# Mutating a nanobody against a Campylobacterales DUF493 protein

The target was a DUF493 domain-containing protein from Campylobacterales, possibly a single domain of it.

Target sequence: MIDLSKETLALNYPCTWIYKLVCHHEKDIKEIVVDVLKTREHSVKESKTSSKGKYKSYSLELLVHNEDDRKELYKLLSDHEHIKMII

Starting nanobody (the binder), numbered sequentially along the chain: QVQLQESGGGLVQAGGSLRLSCAASGTDISMGSGGWYRQAPGKEREFVATILSTGITIYADSVKGRFTISRDNAKNTVYLQMNSLKPEDTAVYYCAVLIWDEDYGPRQYYYWGQGTQVTVSS

This is the structural model for those sequences.
Amino acid sequence: MIDLSKETLALNYPCTWIYKLVCHHEKDIKEIVVDVLKTREHSVKESKTSSKGKYKSYSLELLVHNEDDRKELYKLLSDHEHIKMII
Amino acid sequence: QVQLQESGGGLVQAGGSLRLSCAASGTDISMGSGGWYRQAPGKEREFVATILSTGITIYADSVKGRFTISRDNAKNTVYLQMNSLKPEDTAVYYCAVLIWDEDYGPRQYYYWGQGTQVTVSS
Repeated sequence: MIDLSKETLALNYPCTWIYKLVCHHEKDIKEIVVDVLKTREHSVKESKTSSKGKYKSYSLELLVHNEDDRKELYKLLSDHEHIKMII
Repeated sequence: QVQLQESGGGLVQAGGSLRLSCAASGTDISMGSGGWYRQAPGKEREFVATILSTGITIYADSVKGRFTISRDNAKNTVYLQMNSLKPEDTAVYYCAVLIWDEDYGPRQYYYWGQGTQVTVSS
């Protein structure tokens, strides 16, 4: 078991990665994700723990190529106008 | 606790087929991805294939068209069907599962099996 919350963990790239995204419930998560990822293969689903009300959470799953790719995707998602936060 | 048990490895002649299984316990693999990596003697571990939670599959170029990854969520098991095997496919094959913690927060965990040997003779 590798706990990926630690920055010093060695990952075997390419590997799958999950971003948990929070967006306003009126926004179309599929459009938001495509805006960032363009043609990259991915899976996005509403989280089982998604809250009721104004905001919903989603799990975005995709293959990341290396550490720079993983960190740059985090930045692009975090900076997106319609993504409230990444958990 | 999460455990991954690989099976299905062995000795096979070139051109033959094997089906690897990775049975997971202690977690629900439908919540994340399952994948296969391999490591030949003297080489770094390399990516073989992954299946995302929605069923999207991604393959290394060296195995495309020959290997098929699949998953049976009811059996909590990931499979790798290996056809048209070549001596260069000889390696220890490792199952890897990415699981996300549903209890909020950024935690996600990679779990690894112990590996199963695949040997392809000419």

All structures here were computed, and every verdict on binding comes from a prediction about the interface, not a measurement.

## CDR1 and the target's Thr16 strand

Round 1 introduced S33K/Y111H, which was predicted to bind far worse than the starting design. The binder's Ser33, in CDR1, had hydrogen-bonded to the target's Thr16 and, through its backbone, to Glu61, both on strands. Tyr111 in CDR3 had made no stable contact. The variant could not be placed reliably on the target. A long lysine may have been hard to accommodate, but the two mutations were not separated.

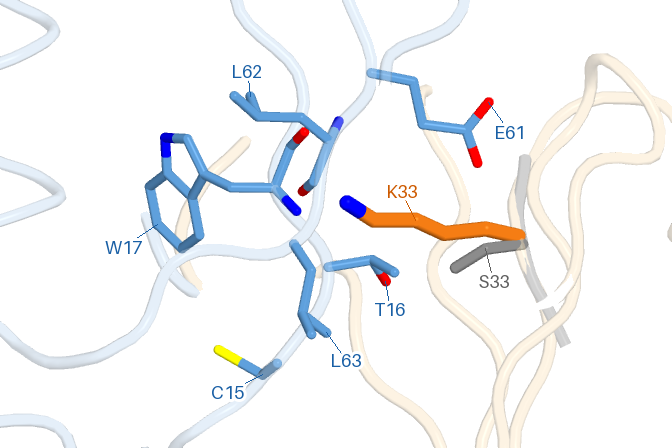
S33K on the earlier design's pose near the target's Thr16 and Glu61, with the old side chain gray, the new one orange and target residues blue. Only one of the repeated predictions is pictured each time, with dashes for its possible hydrogen bonds; the text goes by what most predictions agree on, which may be fewer bonds.

Round 2 tried D28L, and predicted affinity was about the same. Neither aspartate nor leucine at this CDR1 position made lasting contact, which probably explains why removing a charge mattered so little. The binder's Ile56 picked up packing against the target's Ser43, but the starting design remained the current lead.

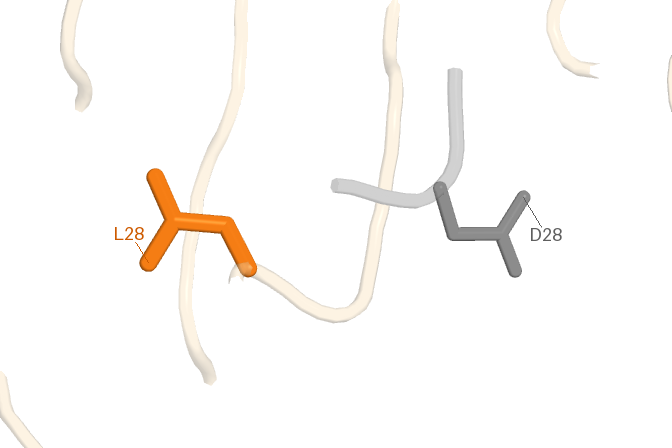
D28L, with the old binder overlaid on the new pose and no target residue near enough to draw.

In round 3, S33V underperformed badly in silico, and again no trustworthy pose emerged. Valine lacks the hydroxyl that serine had offered the target's Thr16, and it branches close to the backbone. Either difference could have mattered in this version of the loop, but without a pose the cause stayed uncertain.

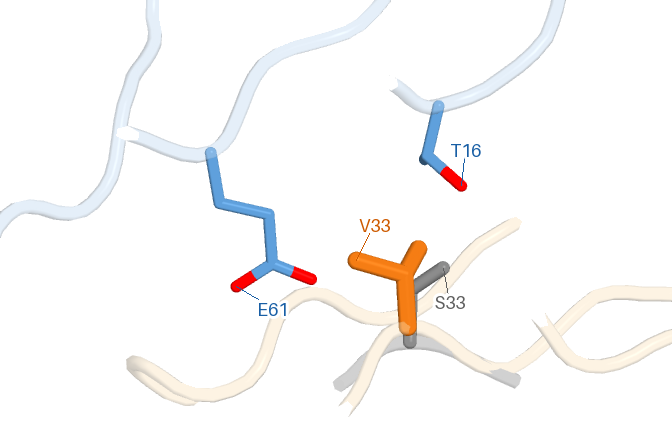
S33V on the earlier design's pose, beside the target's Thr16 and Glu61.

Round 4 combined S33A/E102D, with a strongly negative predicted effect. Alanine removed the binder's Ser33 hydroxyl without adding bulk, while aspartate shortened Glu102, a CDR3 residue that had only grazed the target's Lys48 and Thr49. The variant's placement was too uncertain to read contacts from, and neither mutation could be singled out.

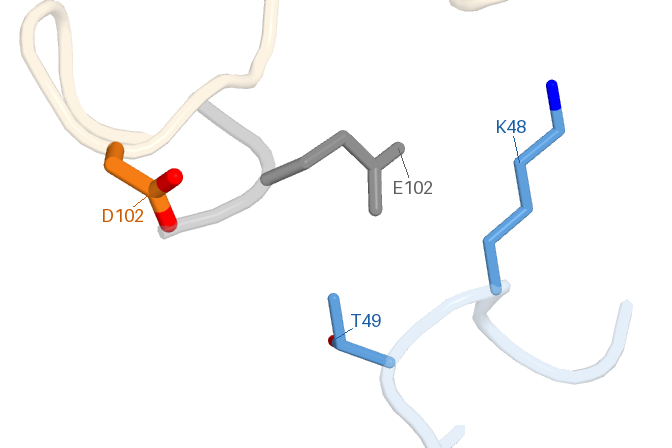
E102D on the earlier design's pose, near the target's Lys48 and Thr49.

The round 5 pair, S33R/Y110L, was predicted to impair binding severely. The binder adopted a different pose, in which Arg33 hydrogen-bonded to the backbone of the target's Ile2 and leaned on Leu4. In CDR3, Tyr110 had packed against the target's Cys15 and Thr16 and hydrogen-bonded to the latter, whereas Leu110 merely brushed Met1. Both positions had thus left the Thr16 strand, and the starting design was kept.

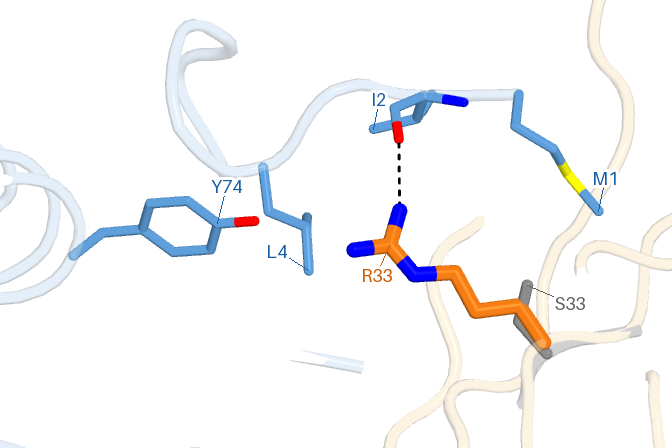
S33R near the target's Met1, Ile2, Leu4 and Tyr74, with the old binder overlaid on the new pose.

## CDR3 and the target's Trp17 to Lys20 stretch

Round 6 tested L98M/Q108H in CDR3 and left predicted affinity essentially unchanged. The binder's Leu98 had covered the target's Thr16, Trp17 and Ile18, but methionine reached only Thr16. Like Gln108, His108 packed on the target's Trp17 and hydrogen-bonded to its Ile18 backbone, and it added a backbone-to-backbone bond with Leu4. That gain may have offset the thinner packing and a lost bond from the binder's Tyr110. The pair was not retained.

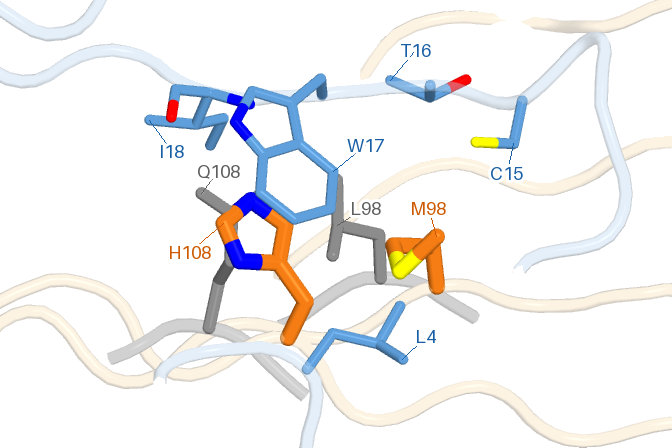
L98M/Q108H beside the target's Leu4, Thr16, Trp17 and Ile18.

In round 7, P106G was predicted to bind better and became the current lead. Pro106 in CDR3 had rested against the target's Ile87, and glycine gave up that contact. Nearby, however, the binder's Glu102 gained a salt bridge with the target's Lys20 and a hydrogen bond to Thr49, although Tyr110 lost a bond to the target's Thr16. Proline restricts the backbone and glycine frees it, so the loop may have relaxed enough to bring Glu102 to its partners.

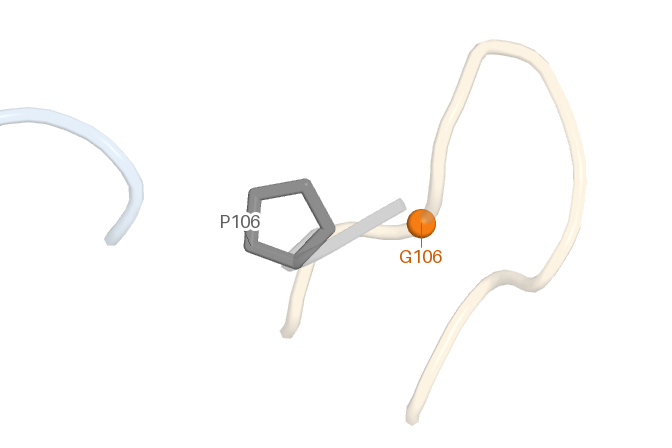
P106G, with the old binder overlaid on the new pose and no target residue close enough to show.

## CDR1 and CDR2 near the target's Lys45, Lys48 and Glu61

Round 8 brought M31E/I56T, which outperformed the current lead in silico and replaced it. Met31 in CDR1 had packed against the target's Lys48, a loop residue. Glutamate kept that packing and added a salt bridge. In CDR2, Ile56 and Thr56 both only skimmed the target's His42, while the binder's Thr54 gained a backbone hydrogen bond to the target's Ser43. The charge pairing was the most plausible source of the gain, though it was not tested alone.

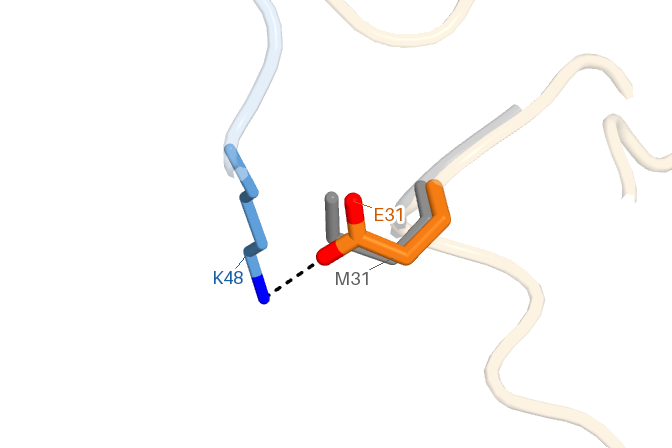
M31E next to the target's Lys48.

With E31D in round 9, the predicted effect was neutral. The shorter aspartate still packed and paired with the target's Lys48, and it formed a salt bridge with Lys45 as well. Either acid appeared to suit this positively charged patch, and the extra contacts brought no clear benefit. Glu31 stayed.

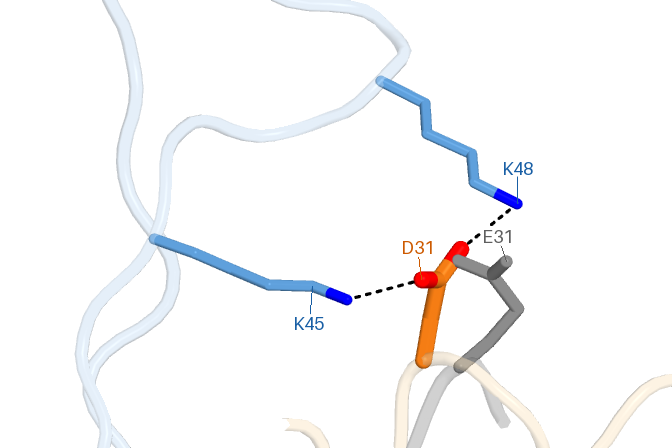
E31D with the target's Lys45 and Lys48.

Round 10 made I29V/S53T, and predicted affinity was lower. Position 29 in CDR1 had no persistent contact before or after. In CDR2, Thr53 preserved serine's side-chain and backbone hydrogen bonds to the target's Glu61, but both it and the binder's Thr54 lost packing against the target's Lys45. That loss, or a change in CDR1's internal support from the smaller valine, could have been responsible.

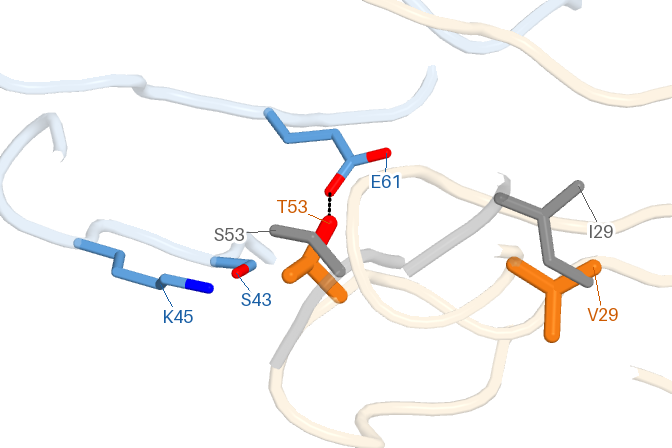
I29V/S53T, shown with the target's Ser43, Lys45 and Glu61.

G32Y/S53D, in round 11, was predicted to bind much worse. The binder's Gly32 had lightly touched the target's Glu61, and tyrosine found no steady partner. Asp53 gained a salt bridge with the target's Lys45 and a hydrogen bond to Ser43, but gave up serine's bonds to Glu61 and put a negative charge beside it. The binder's Thr54 also lost its hydrogen bonds to the target's Ser43. Repulsion plausibly outweighed the new bridge, although the bulky tyrosine may have contributed.

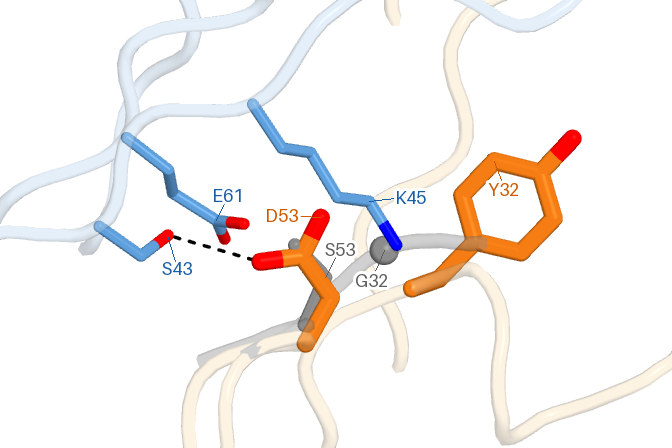
G32Y/S53D, shown with the target's Ser43, Lys45 and Glu61.

## Packing across the target's strands

Round 12 changed CDR3 with Q108Y, and predicted affinity fell sharply. Like glutamine, tyrosine packed on the target's Trp17 and Ile18 and hydrogen-bonded to the Ile18 backbone. The one loss was the binder's Trp100 packing against that isoleucine. The large ring may have crowded Trp100, but the contacts hardly accounted for so big a drop.

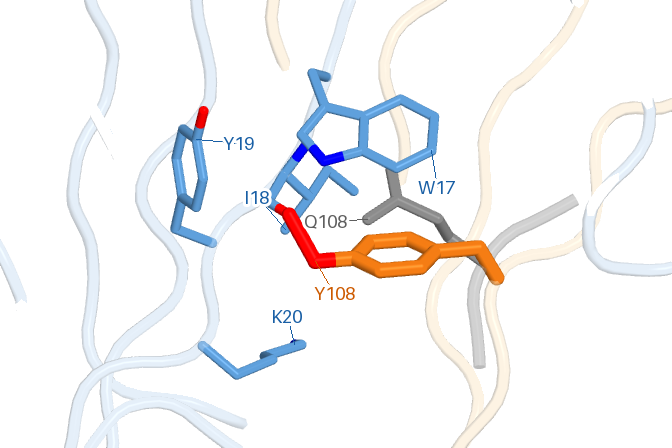
Q108Y beside the target's Trp17, Ile18, Tyr19 and Lys20.

In round 13, L52Y/L98W underperformed the current lead in silico by a wide margin. Tyr52 in CDR2 kept leucine's contacts with the target's His42, Ser43 and Glu61, extended to Thr16 and Leu62, and bonded to the Leu63 backbone. Trp98 left the target's Trp17 and Ile18 for Cys15 and hydrogen-bonded to the Thr16 backbone, a bond the binder's Tyr110 lost. The binder's Thr54 also lost its backbone bond to the target's Ser43. Together, the aromatics seemed to displace useful contacts in making their own.

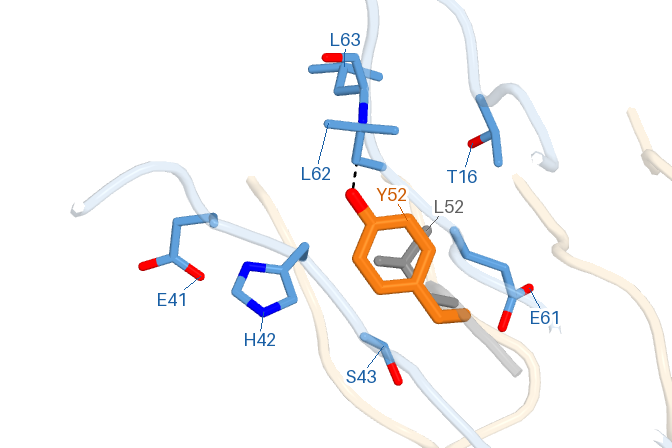
L52Y among the target's Thr16, His42, Ser43, Glu61, Leu62 and Leu63.

Round 14 paired G32A/S33V, which was predicted to improve binding and became the current lead. By then the binder's Ser33 only grazed the target's Thr16 and Glu61, and valine packed against both. Ala32 made no stable contact. Elsewhere, the binder's framework Glu44 gained a hydrogen bond to the target's Asn12, while Thr54 lost its backbone bond to the target's Ser43.

S33V alone had fared very poorly in round 3, so context mattered. Serine no longer had the same hydrogen bonds to lose, and alanine may have shaped the loop to seat valine. The influence of Ala32 could not be separated from that of the mutations adopted in between.

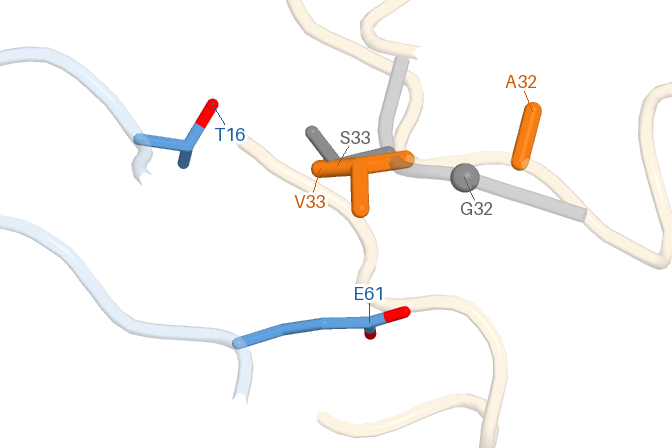
G32A/S33V near the target's Thr16 and Glu61.

For W100I in round 15, the predicted effect was negative. The binder's Trp100, in CDR3, had spanned the target's Ile18, Lys20 and Ile87, whereas isoleucine reached only Ile18. A broad ring can cover isoleucines and the hydrocarbon stem of a lysine together, so hydrophobicity without that reach was apparently not enough.

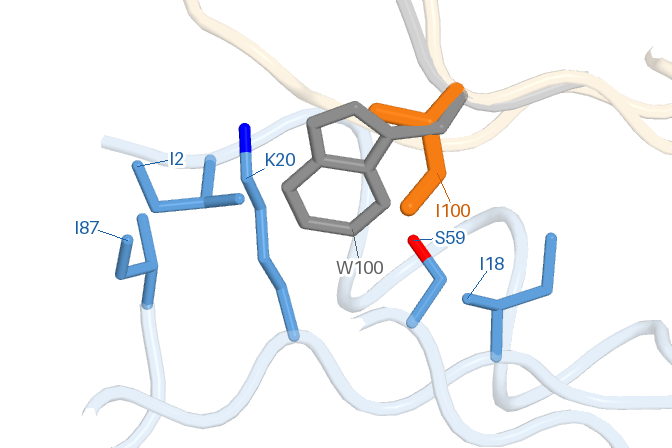
W100I with the target's Ile2, Ile18, Lys20, Ser59 and Ile87.

Round 16 tried V33Y/Y110S, and predicted affinity was far lower. The pose shifted, and the binder's Tyr33 made only glancing contact with the target's Thr16 and Glu61, where valine had packed. Ser110 gave up tyrosine's hydrogen bonds to the target's Thr16 and bonded to the Glu7 backbone instead. The salt bridge from the binder's Glu102 to the target's Lys20 also disappeared. Either added bulk at 33 or lost anchoring at 110 could have moved the binder.

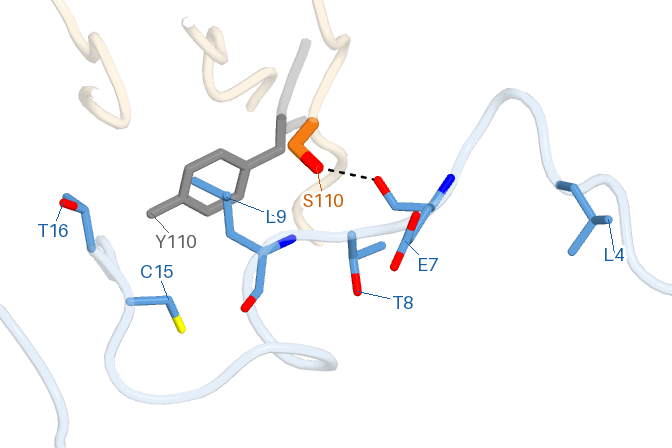
Y110S among the target's Leu4, Glu7, Thr8, Leu9, Cys15 and Thr16.

## CDR2 and the target's Ser43 strand

T54N, in round 17, performed on a par with the current lead in silico and was not adopted. The binder's Thr54 had packed on the target's Ser43 and hydrogen-bonded to it. Asparagine kept the packing, bonded to Ser43 through its own backbone and reached the backbone of the target's His42. One small polar residue seemed able to stand in for another.

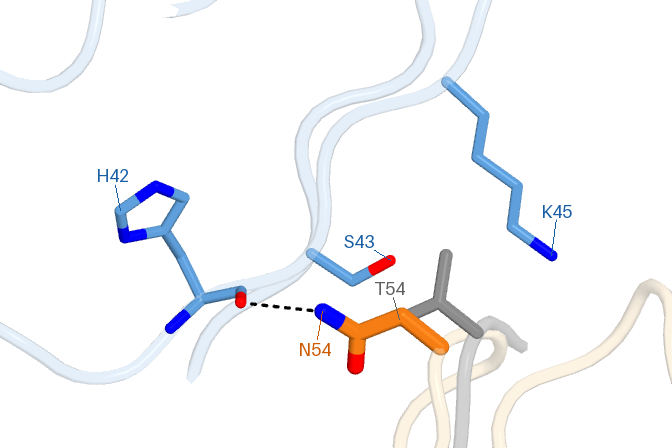
T54N beside the target's His42, Ser43 and Lys45.

Round 18 combined S53T/D103S with no appreciable change in predicted affinity. Thr53 retained serine's hydrogen bonds to the target's Glu61 and added some packing, while position 103 in CDR3 stayed out of contact. The binder's Arg107 gained a salt bridge with the target's Asp3, but the current lead stood. Threonine was tolerated here, suggesting that the decline in round 10 involved I29V or the earlier background.

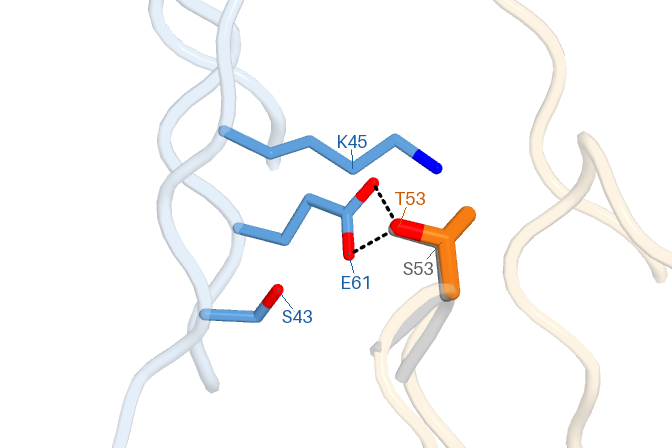
S53T with the target's Ser43, Lys45 and Glu61.

In round 19, S53Y was predicted to impair binding greatly. Tyr53 packed against the target's Lys45 and kept the backbone bond to Glu61, but the side-chain bond was gone. Hydrogen bonds from the binder's Thr54 and Glu44, to the target's Ser43 and Asn12 respectively, were lost too. Tyrosine's hydroxyl probably sat too far from the backbone to do serine's job.

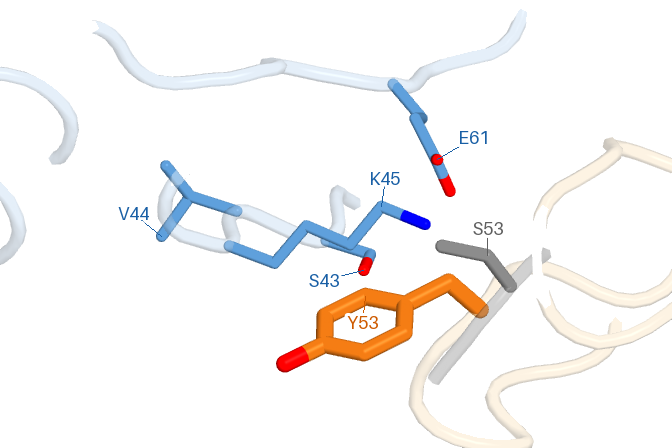
S53Y near the target's Ser43, Val44, Lys45 and Glu61.

## The whole interface

The best design came from round 14 and carried M31E/G32A/S33V/I56T/P106G. It was predicted to bind far better than the start, with a confidently modelled interface.

Final sequence: QVQLQESGGGLVQAGGSLRLSCAASGTDISEAVGGWYRQAPGKEREFVATILSTGTTIYADSVKGRFTISRDNAKNTVYLQMNSLKPEDTAVYYCAVLIWDEDYGGRQYYYWGQGTQVTVSS

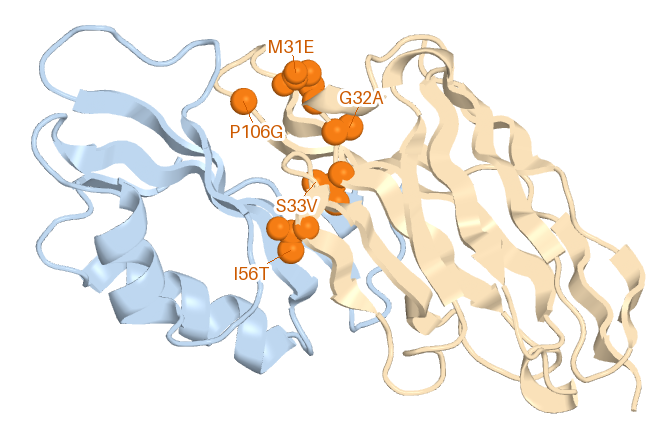
The final complex, with the target pale blue, the binder pale orange and side chains that differ from the start as orange spheres.

The predictions favored a binder that covered the target's Thr16 to Ile18 strand, using Leu98 for packing, Gln108 and Tyr110 for hydrogen bonds, and the broad Trp100 to reach Lys20 and Ile87. Framework Tyr37 and Phe47, never varied, extended that coverage to the target's Pro14, Cys15 and Leu63.

They also favored acids facing the target's lysines: glutamate or aspartate at binder position 31 for Lys45 and Lys48, and Glu102 for Lys20, aided by glycine at 106. Binder position 53 suited a short hydroxyl side chain for the target's Glu61, and 54 a small polar one for its Ser43. Position 33 did best with a compact residue, though valine was favored only alongside Ala32 in the later background.

The predictions argued against tyrosine at binder positions 53 or 108 and against shrinking Trp100. With less certainty, because those mutations came in pairs, they disfavored an acid facing the target's Glu61, bulky residues at binder positions 32, 33, 52 or 98, and replacing Tyr110.